Side-chain changes in a minibinder against a bacterial sigma factor

The target was a bacterial RNA polymerase sigma factor, a protein that directs the polymerase to promoters. Its site was a largely helical surface, nonpolar in the middle with arginines at the edges, and the binder was a 68-residue protein with four helices. All structures and binding effects described here were computed, not measured in a laboratory.

Target sequence: MSNLFNRDRRRFEAFIRQHRPSLLGLARRLCARSSLEPEDLVQETFERAMPEFEHLKDRTDSAAAAWLCTTMTNRFLDYCRRQRTESRGMPHLALVQDLAVSPEETQENWALVSTDAFQKAIERLKPHLRDAYRLHAEGKRYNAIAEHFNVPVGTVGSWLTLARRDLKELLLPQVAVAREQGATSS

Starting binder sequence: MDIQEIIAMAILYSAGELPEEEVEEVKKALKALKESGVSPEELLEELEGDPEAREKLRKFMKEFGIME

Computed backbone of the complex, before any changes:
Amino acid sequence: MSNLFNRDRRRFEAFIRQHRPSLLGLARRLCARSSLEPEDLVQETFERAMPEFEHLKDRTDSAAAAWLCTTMTNRFLDYCRRQRTESRGMPHLALVQDLAVSPEETQENWALVSTDAFQKAIERLKPHLRDAYRLHAEGKRYNAIAEHFNVPVGTVGSWLTLARRDLKELLLPQVAVAREQGATSS
Amino acid sequence: MDIQEIIAMAILYSAGELPEEEVEEVKKALKALKESGVSPEELLEELEGDPEAREKLRKFMKEFGIME
Repeated sequence: MSNLFNRDRRRFEAFIRQHRPSLLGLARRLCARSSLEPEDLVQETFERAMPEFEHLKDRTDSAAAAWLCTTMTNRFLDYCRRQRTESRGMPHLALVQDLAVSPEETQENWALVSTDAFQKAIERLKPHLRDAYRLHAEGKRYNAIAEHFNVPVGTVGSWLTLARRDLKELLLPQVAVAREQGATSS
Repeated sequence: MDIQEIIAMAILYSAGELPEEEVEEVKKALKALKESGVSPEELLEELEGDPEAREKLRKFMKEFGIME
């Protein structure tokens, strides 16, 4: 048993050494337009290959390379889909923090509001406020937002202030309902 | 462009994630492989263990005239 395990472990280490350079090259190409590190993508791919090695070790080099390539590419696509979902706006905590501008406005009030409720409230803003707030939520700097709308930077500041005010008005009833439901436990 | 990259690009294409200029690069690579003696069918055999990826590559090659 231990001799077979050591042989399989040595074979897997050799398999990694054989395929890693070309796989890393592909990973760098896939990740060129992404924040995902190529080395992390390669690492995850080999971690997935380890339990499958009994099926991979007897394949031709090209068939094993194809398996690694398809596995890595599908992991990359899943990463992209998750990033697009998470980057459609600020993470929930960041939205909570953006609205809670003073110590008197505790983050606990806005933390009761769901991500879906934040997104729906943003959709209900007047178009220029909505579009400006979305760019802000995507991490765009004020001067980039100002350039996008062809307005002074100070106008962007005013729009974001109005957007936050309107969001608070839209979301306050939902905070009140959530607090009543939590307090009554019904 | 090697076989691994061709497979990856076909998967990206199926997902709508491949820029048009890279589609042309893949087409050129597939034609060069065919001219070097690697048939489309031989290439698809490398994906025998992954029918979904195999079908994506097959559809790419049919769409762009690399195979019938």

The binder's first helix lay across the site, from the target's Ala65 and Cys69 past Thr73 to Leu77. Binder glutamates formed salt bridges with the target's Arg29 and Arg84. Each mutant was built from and compared with the reference, the best design up to that point. All substitutions were in the binder.

The first mutant combined Glu46Arg and Lys56Phe. Glu46, in helix 3, had hydrogen-bonded to the target's Ser62, while Lys56, in helix 4, had no steady target contact. Predicted affinity decreased. The binder shifted, Arg46 only grazed the target's Arg33, and Phe56 made no lasting contact. A long, positive side chain may have fitted poorly at position 46, though either substitution could have been responsible.

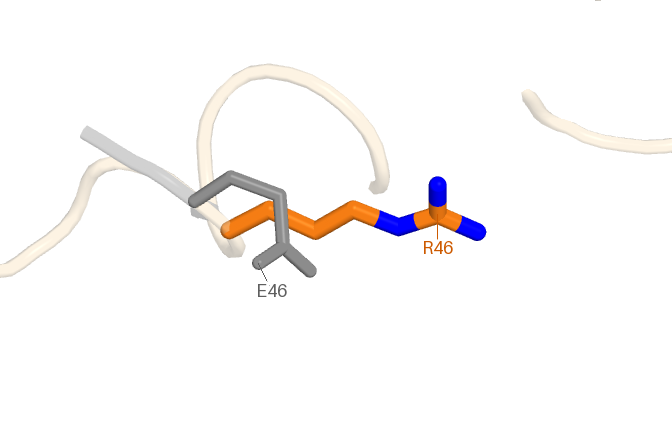
Glu46Arg with the old binder laid onto the new pose, the old side chain gray and the new one orange; target residues, blue in close-ups, are too distant to appear here. The close-ups each come from a single predicted structure, whose polar contacts are dashed; the description keeps to bonds found in a majority of the models.

Gln4Phe and Ile11Leu both altered helix 1, where Gln4 had rested on the target's Ala65 and Cys69, and Ile11 on Thr70 and Thr73. Predicted affinity increased, and this mutant became the reference. Phe4 kept the glutamine's partners and added Ser62 and Ala66. Leu11 retained both threonines, although the binder's Leu12 lost its packing on Thr73. Small target side chains can leave room for a flat ring, so Phe4 was the likelier contributor, but it was not tested alone.

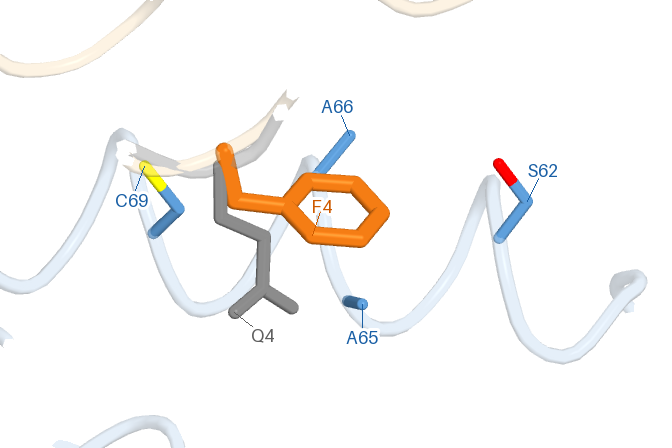
Gln4Phe beside the target's Ser62, Ala65, Ala66 and Cys69, with the old binder laid onto the new pose.

Leu18Ile changed a loop residue with no steady target contact, and Leu47Ser a helix 3 residue that just brushed the target's Thr70. The result was a large decrease in predicted affinity, with no reliable model of the complex. The old contacts did not explain this. One possibility is that Leu47 supported the binder's own core, which a small polar serine would do poorly.

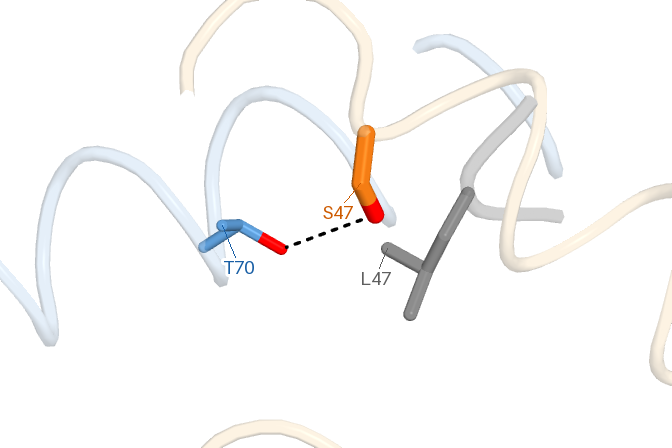
Leu47Ser near the target's Thr70.

Next came Met1Leu and Glu17Met. Met1 had grazed the target's Arg29, while Glu17, in the loop after helix 1, had lain against Leu77 and Cys80 and formed a salt bridge with Arg84. Predicted affinity decreased sharply. Leu1 behaved much as Met1 had, and the binder's Leu12 gained contact with the target's Phe76. Met17 preserved the packing but could not pair with Arg84, making the lost charge the probable cause.

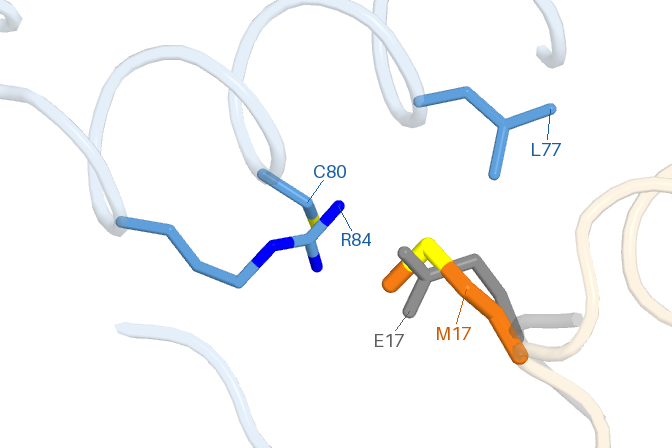
Glu17Met with the target's Leu77, Cys80 and Arg84, the old binder laid onto the new pose.

Glu5Gln and Glu17Arg replaced two acids, which had paired with the target's Arg29 and Arg84 respectively. Here too the decrease in predicted affinity was large. Gln5 lay against the target's Leu26, and Arg17 still packed on Leu77 and Cys80, but both salt bridges were gone, as was one between the binder's Glu22 and Arg29. Placing a positive charge near Arg84 may have added repulsion to these losses.

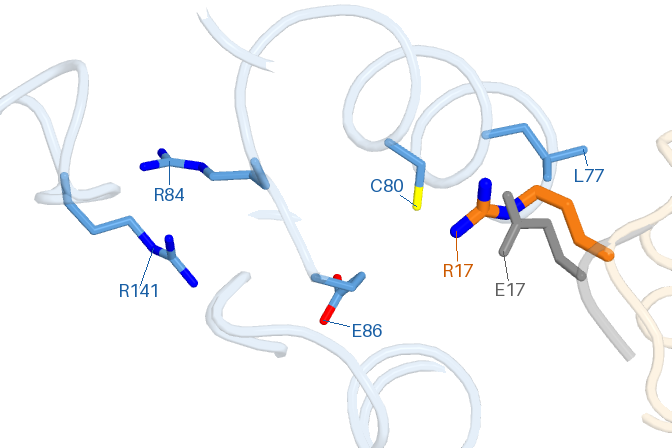
Glu17Arg among the target's Leu77, Cys80, Arg84, Glu86 and Arg141.

Ser14Asp, Lys31Glu, Val38Met and Glu46Ala were made together. Ser14 had brushed the target's Asn143, Glu46 had hydrogen-bonded to Ser62, and the other two had no steady contact. The prediction was for increased affinity, so all four entered the reference. Asp14 still only brushed Asn143, Ala46 lightly touched Ser62 and Ala66, and Glu31 and Met38 stayed clear of the target. The hydrogen bond was evidently dispensable, but the contacts offered no explanation for the gain.

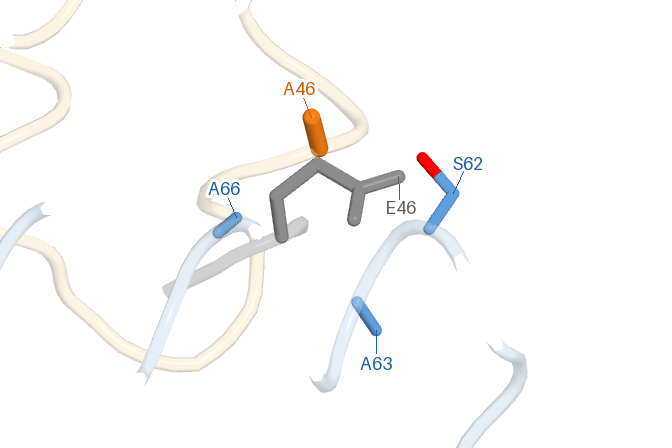
Glu46Ala beside the target's Ser62, Ala63 and Ala66.

Another mutant carried Phe4Met, Ala8Asp, Leu12Val and Glu25Tyr. Phe4 had covered the target's Ala65, Ala66 and Cys69, Ala8 had sat against Leu26 and Thr73, and Leu12 against Leu30 and Leu77. Glu25, in helix 2, had paired with Arg29. Predicted affinity decreased greatly, and the binder could not be placed with confidence. Burying an aspartate at position 8 was plausibly costly, but the mutant also shrank two nonpolar side chains and removed a salt-bridge partner.

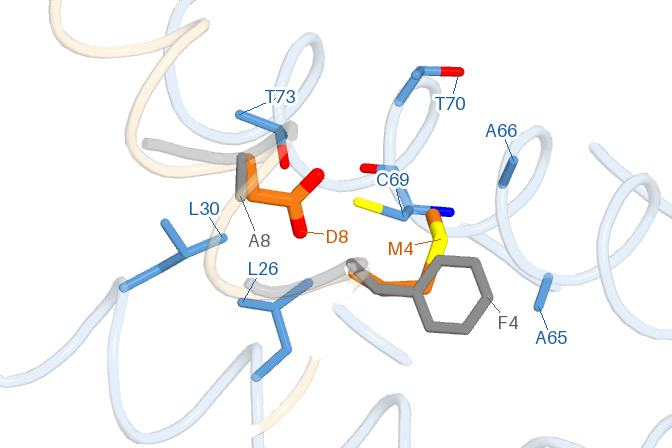
Phe4Met and Ala8Asp laid onto the earlier pose, with the target's Leu26, Leu30, Ala65, Ala66, Cys69, Thr70 and Thr73.

Leu11Tyr was paired with Asp50Ser. Leu11 had packed on the target's Thr70 and Thr73, and the loop residue Asp50 had only skimmed Thr70. Predicted affinity decreased. Tyr11 kept both threonines and reached Asn74, Ser50 grazed Ala66, and the binder's Leu12 picked up Phe76. Wider contact therefore did not ensure a better fit, and the rigid ring may have suited this spot less than leucine.

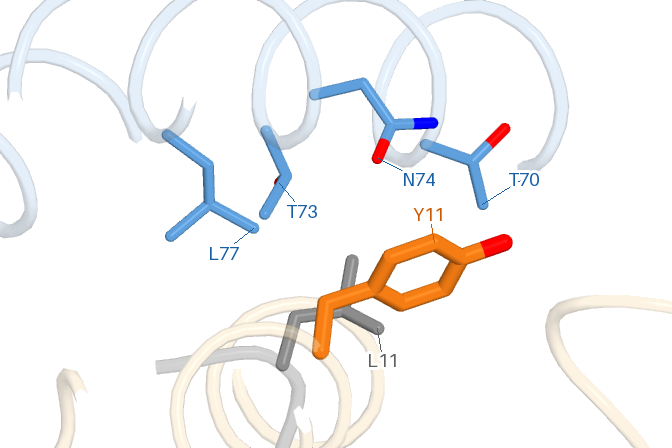
Leu11Tyr with the target's Thr70, Thr73, Asn74 and Leu77.

Ile3Glu, Leu12Trp, Glu17Tyr and Ala46Leu followed. Ile3 and Ala46 had lightly touched the target around Ser62, Leu12 had packed on Leu30 and Leu77, and Glu17 had held the bridge to Arg84. A large decrease in affinity was predicted. Glu3 had no steady contact, but Trp12 added Phe76, Leu46 packed on Ser62, and Tyr17 lay against Leu77, Cys80, Arg81 and Arg84. The extra packing apparently did not offset the missing salt bridge, and the bulkier residues may have crowded the interface.

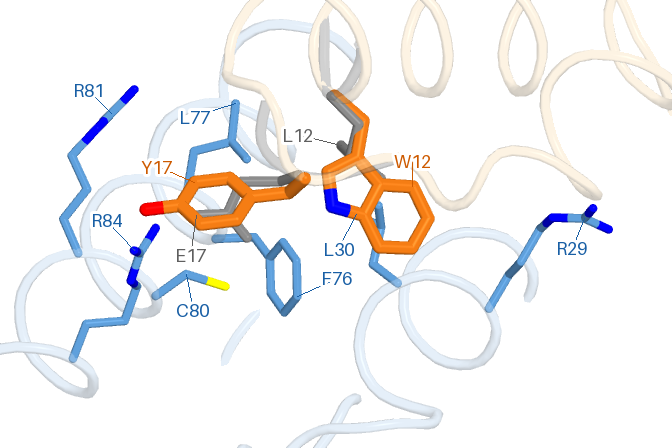
Glu17Tyr and Leu12Trp with the target's Arg29, Leu30, Phe76, Leu77, Cys80, Arg81 and Arg84.

Leu11His and Ala15Tyr put rings on successive turns of helix 1, where Leu11 had met the target's Thr70 and Thr73 and Ala15 had met Leu77. Predicted affinity decreased steeply. The binder moved, with His11 keeping only Thr73 and Tyr15 remaining on Leu77. The binder's Asp50 settled onto Thr70, and its Ile7 lost Cys69. The rings probably kept the helix from seating as before.

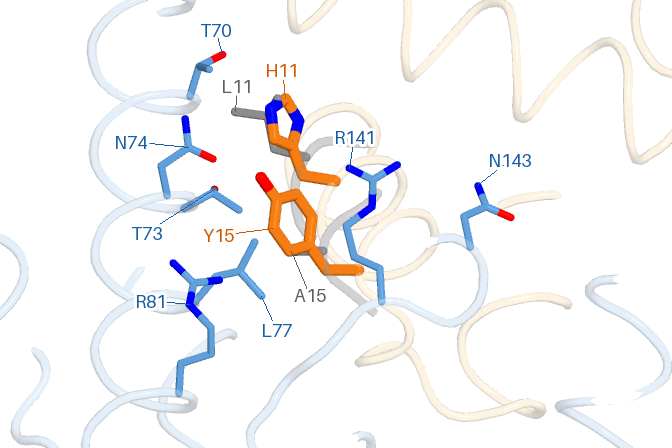
Leu11His and Ala15Tyr with the target's Thr70, Thr73, Asn74, Leu77, Arg81, Arg141 and Asn143.

The next mutant contained Glu5Arg, Asp14Gly and Pro19Ile. Glu5 had packed on the target's Leu26 and paired with Arg29, Asp14 had grazed Asn143, and the loop residue Pro19 had rested on Arg33. Predicted affinity showed a large decrease, and no dependable pose emerged. Arg5 could have repelled Arg29, while glycine in the helix and the loss of proline could have loosened the backbone.

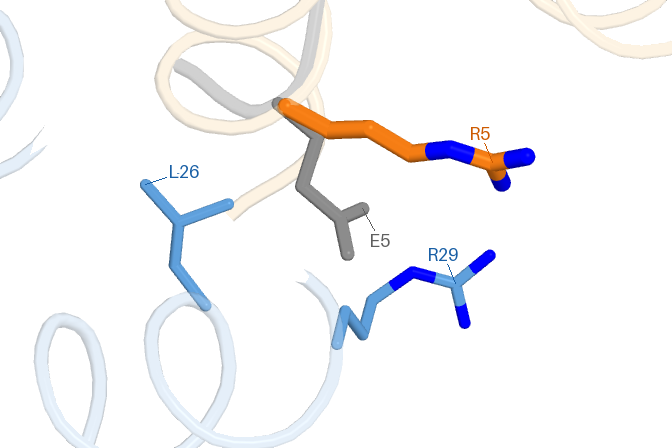
Glu5Arg near the target's Leu26 and Arg29.

Asp50Met came with Phe64Leu and Glu68Gln. Asp50 had made only slight contact with the target's Thr70, and the other two, near the binder's C terminus, had no steady contact. This combination increased predicted affinity and became the reference. Met50 packed on the target's Ala66, Trp67, Thr70 and Pro103, while Leu64 and Gln68 remained off the interface. A long, flexible, nonpolar side chain seemed to fill a patch that aspartate and serine had hardly reached, although the other substitutions may have contributed.

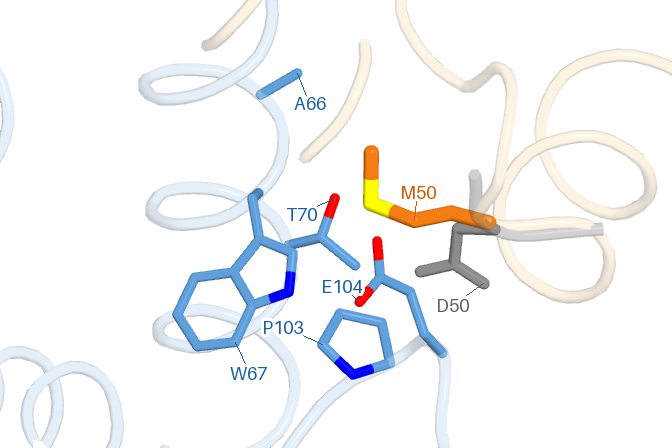
Asp50Met with the target's Ala66, Trp67, Thr70, Pro103 and Glu104, the old binder laid onto the new pose.

Phe4Gln, Ala15Leu, Glu21Val and Glu25Leu were then combined. Phe4 had covered the target's Ser62, Ala65, Ala66 and Cys69, and Ala15 had touched Leu77. In helix 2, Glu21 had paired with Arg33 and Glu25 with Arg29. Predicted affinity decreased heavily, and the binder's placement was uncertain. Losing the ring, enlarging position 15 and removing two acids could each have played a part.

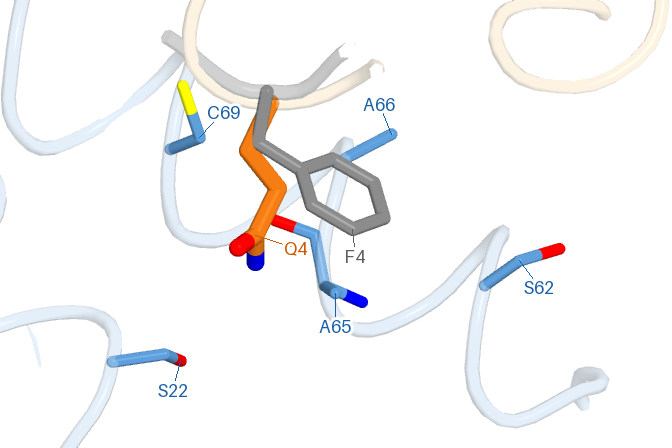
Phe4Gln with the target's Ser22, Ser62, Ala65, Ala66 and Cys69.

In the mutant with Ile3Val, Glu5Gln, Glu21Lys and Ala46Asn, the replaced glutamates had paired with the target's Arg29 and Arg33, while Ile3 had grazed Ser62 and Ala46 had grazed Ala66. Predicted affinity was essentially unchanged, and the reference was kept. Val3 and Lys21 had no steady contact, Gln5 brushed Leu26 and Arg29, and the binder's Glu17 lost Cys80. Asn46 hydrogen-bonded to Ser62, perhaps compensating. The two lost bridges thus seemed expendable here, which suggested that Glu17Arg had been the costlier half of its earlier pairing with Glu5Gln.

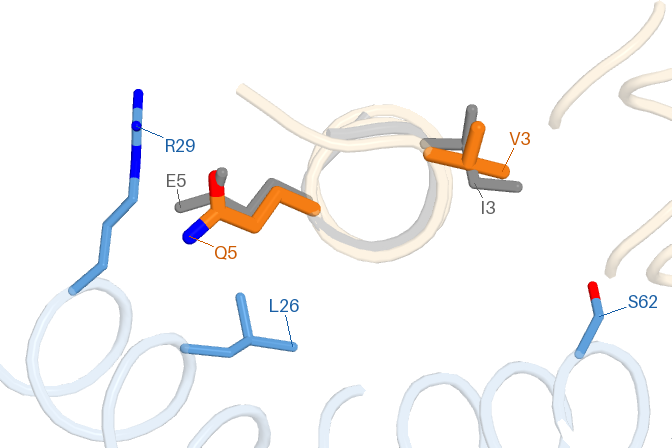
Glu5Gln and Ile3Val with the target's Leu26, Arg29 and Ser62.

Met1Asn, Met9Ala, Glu17Tyr and Glu21Asp were tried together. Both methionines had grazed the target's Arg29, and Met9 also Leu30. Glu17 had paired with Arg84 and Glu21 with Arg33. Predicted affinity decreased. Asn1, Ala9 and Asp21 made no steady contact, and Tyr17 packed on Leu77, Cys80 and Arg84 and hydrogen-bonded to that arginine. The binder's Phe4 exchanged Ala66 for Ser22 and Leu23, its Ile7 gained Ala66, and its Glu25 lost the bridge to Arg29. A neutral hydrogen bond was probably an incomplete replacement for the charge pair at position 17.

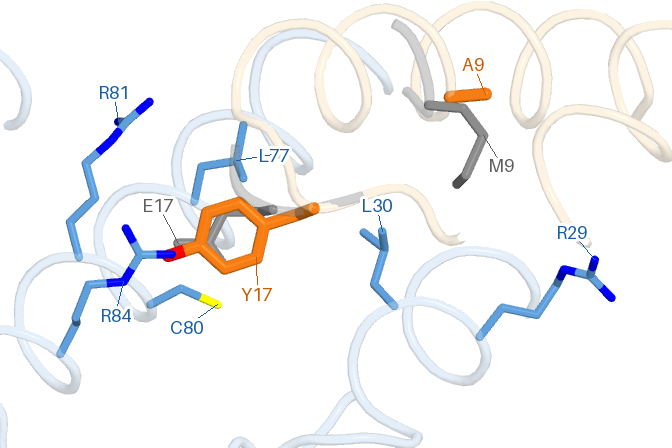
Glu17Tyr and Met9Ala with the target's Arg29, Leu30, Leu77, Cys80, Arg81 and Arg84.

The best design was the reference established by the Asp50Met mutant. It carried Gln4Phe, Ile11Leu, Ser14Asp, Lys31Glu, Val38Met, Glu46Ala, Asp50Met, Phe64Leu and Glu68Gln. Its interface was modelled with confidence, and its predicted affinity was far higher than that of the starting binder.

Final binder sequence: MDIFEIIAMALLYDAGELPEEEVEEVKKALEALKESGMSPEELLEALEGMPEAREKLRKFMKELGIMQ

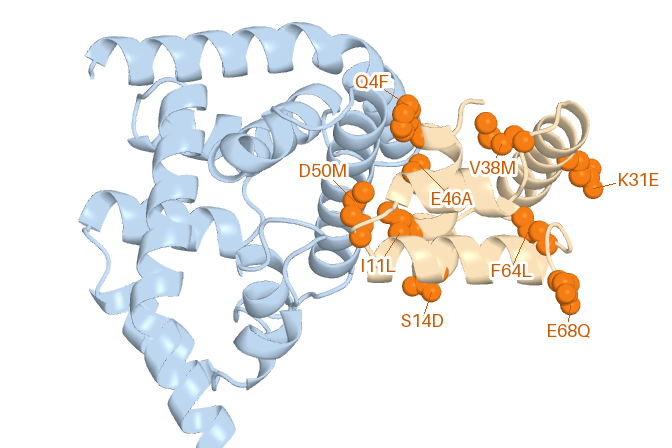
The final complex, with the target pale blue, the binder pale orange and side chains that differ from the start as orange spheres.

The predictions favored a closely fitted nonpolar face on the binder's first helix. This meant a ring at position 4 over the target's Ser62, Ala65, Ala66 and Cys69, aliphatic side chains at 7, 11 and 12, and small alanines at 8 and 15, against Thr73 and Leu77. They also favored methionine at 50, reaching the target's Trp67 and Pro103. Among the charges, the binder's Glu17 opposite the target's Arg84 had the strongest support, since every mutant that replaced it had lower predicted affinity. Binder glutamates at 5, 21, 22 and 25 complemented the target's Arg29 and Arg33, though those at 5 and 21 appeared replaceable. The predictions disfavored mutants with rings at 11, more bulk at 12 or 15, a charge at 8, serine at 47, or arginine at 5, 17 or 46. Because substitutions always came in groups, each of these preferences remained an inference.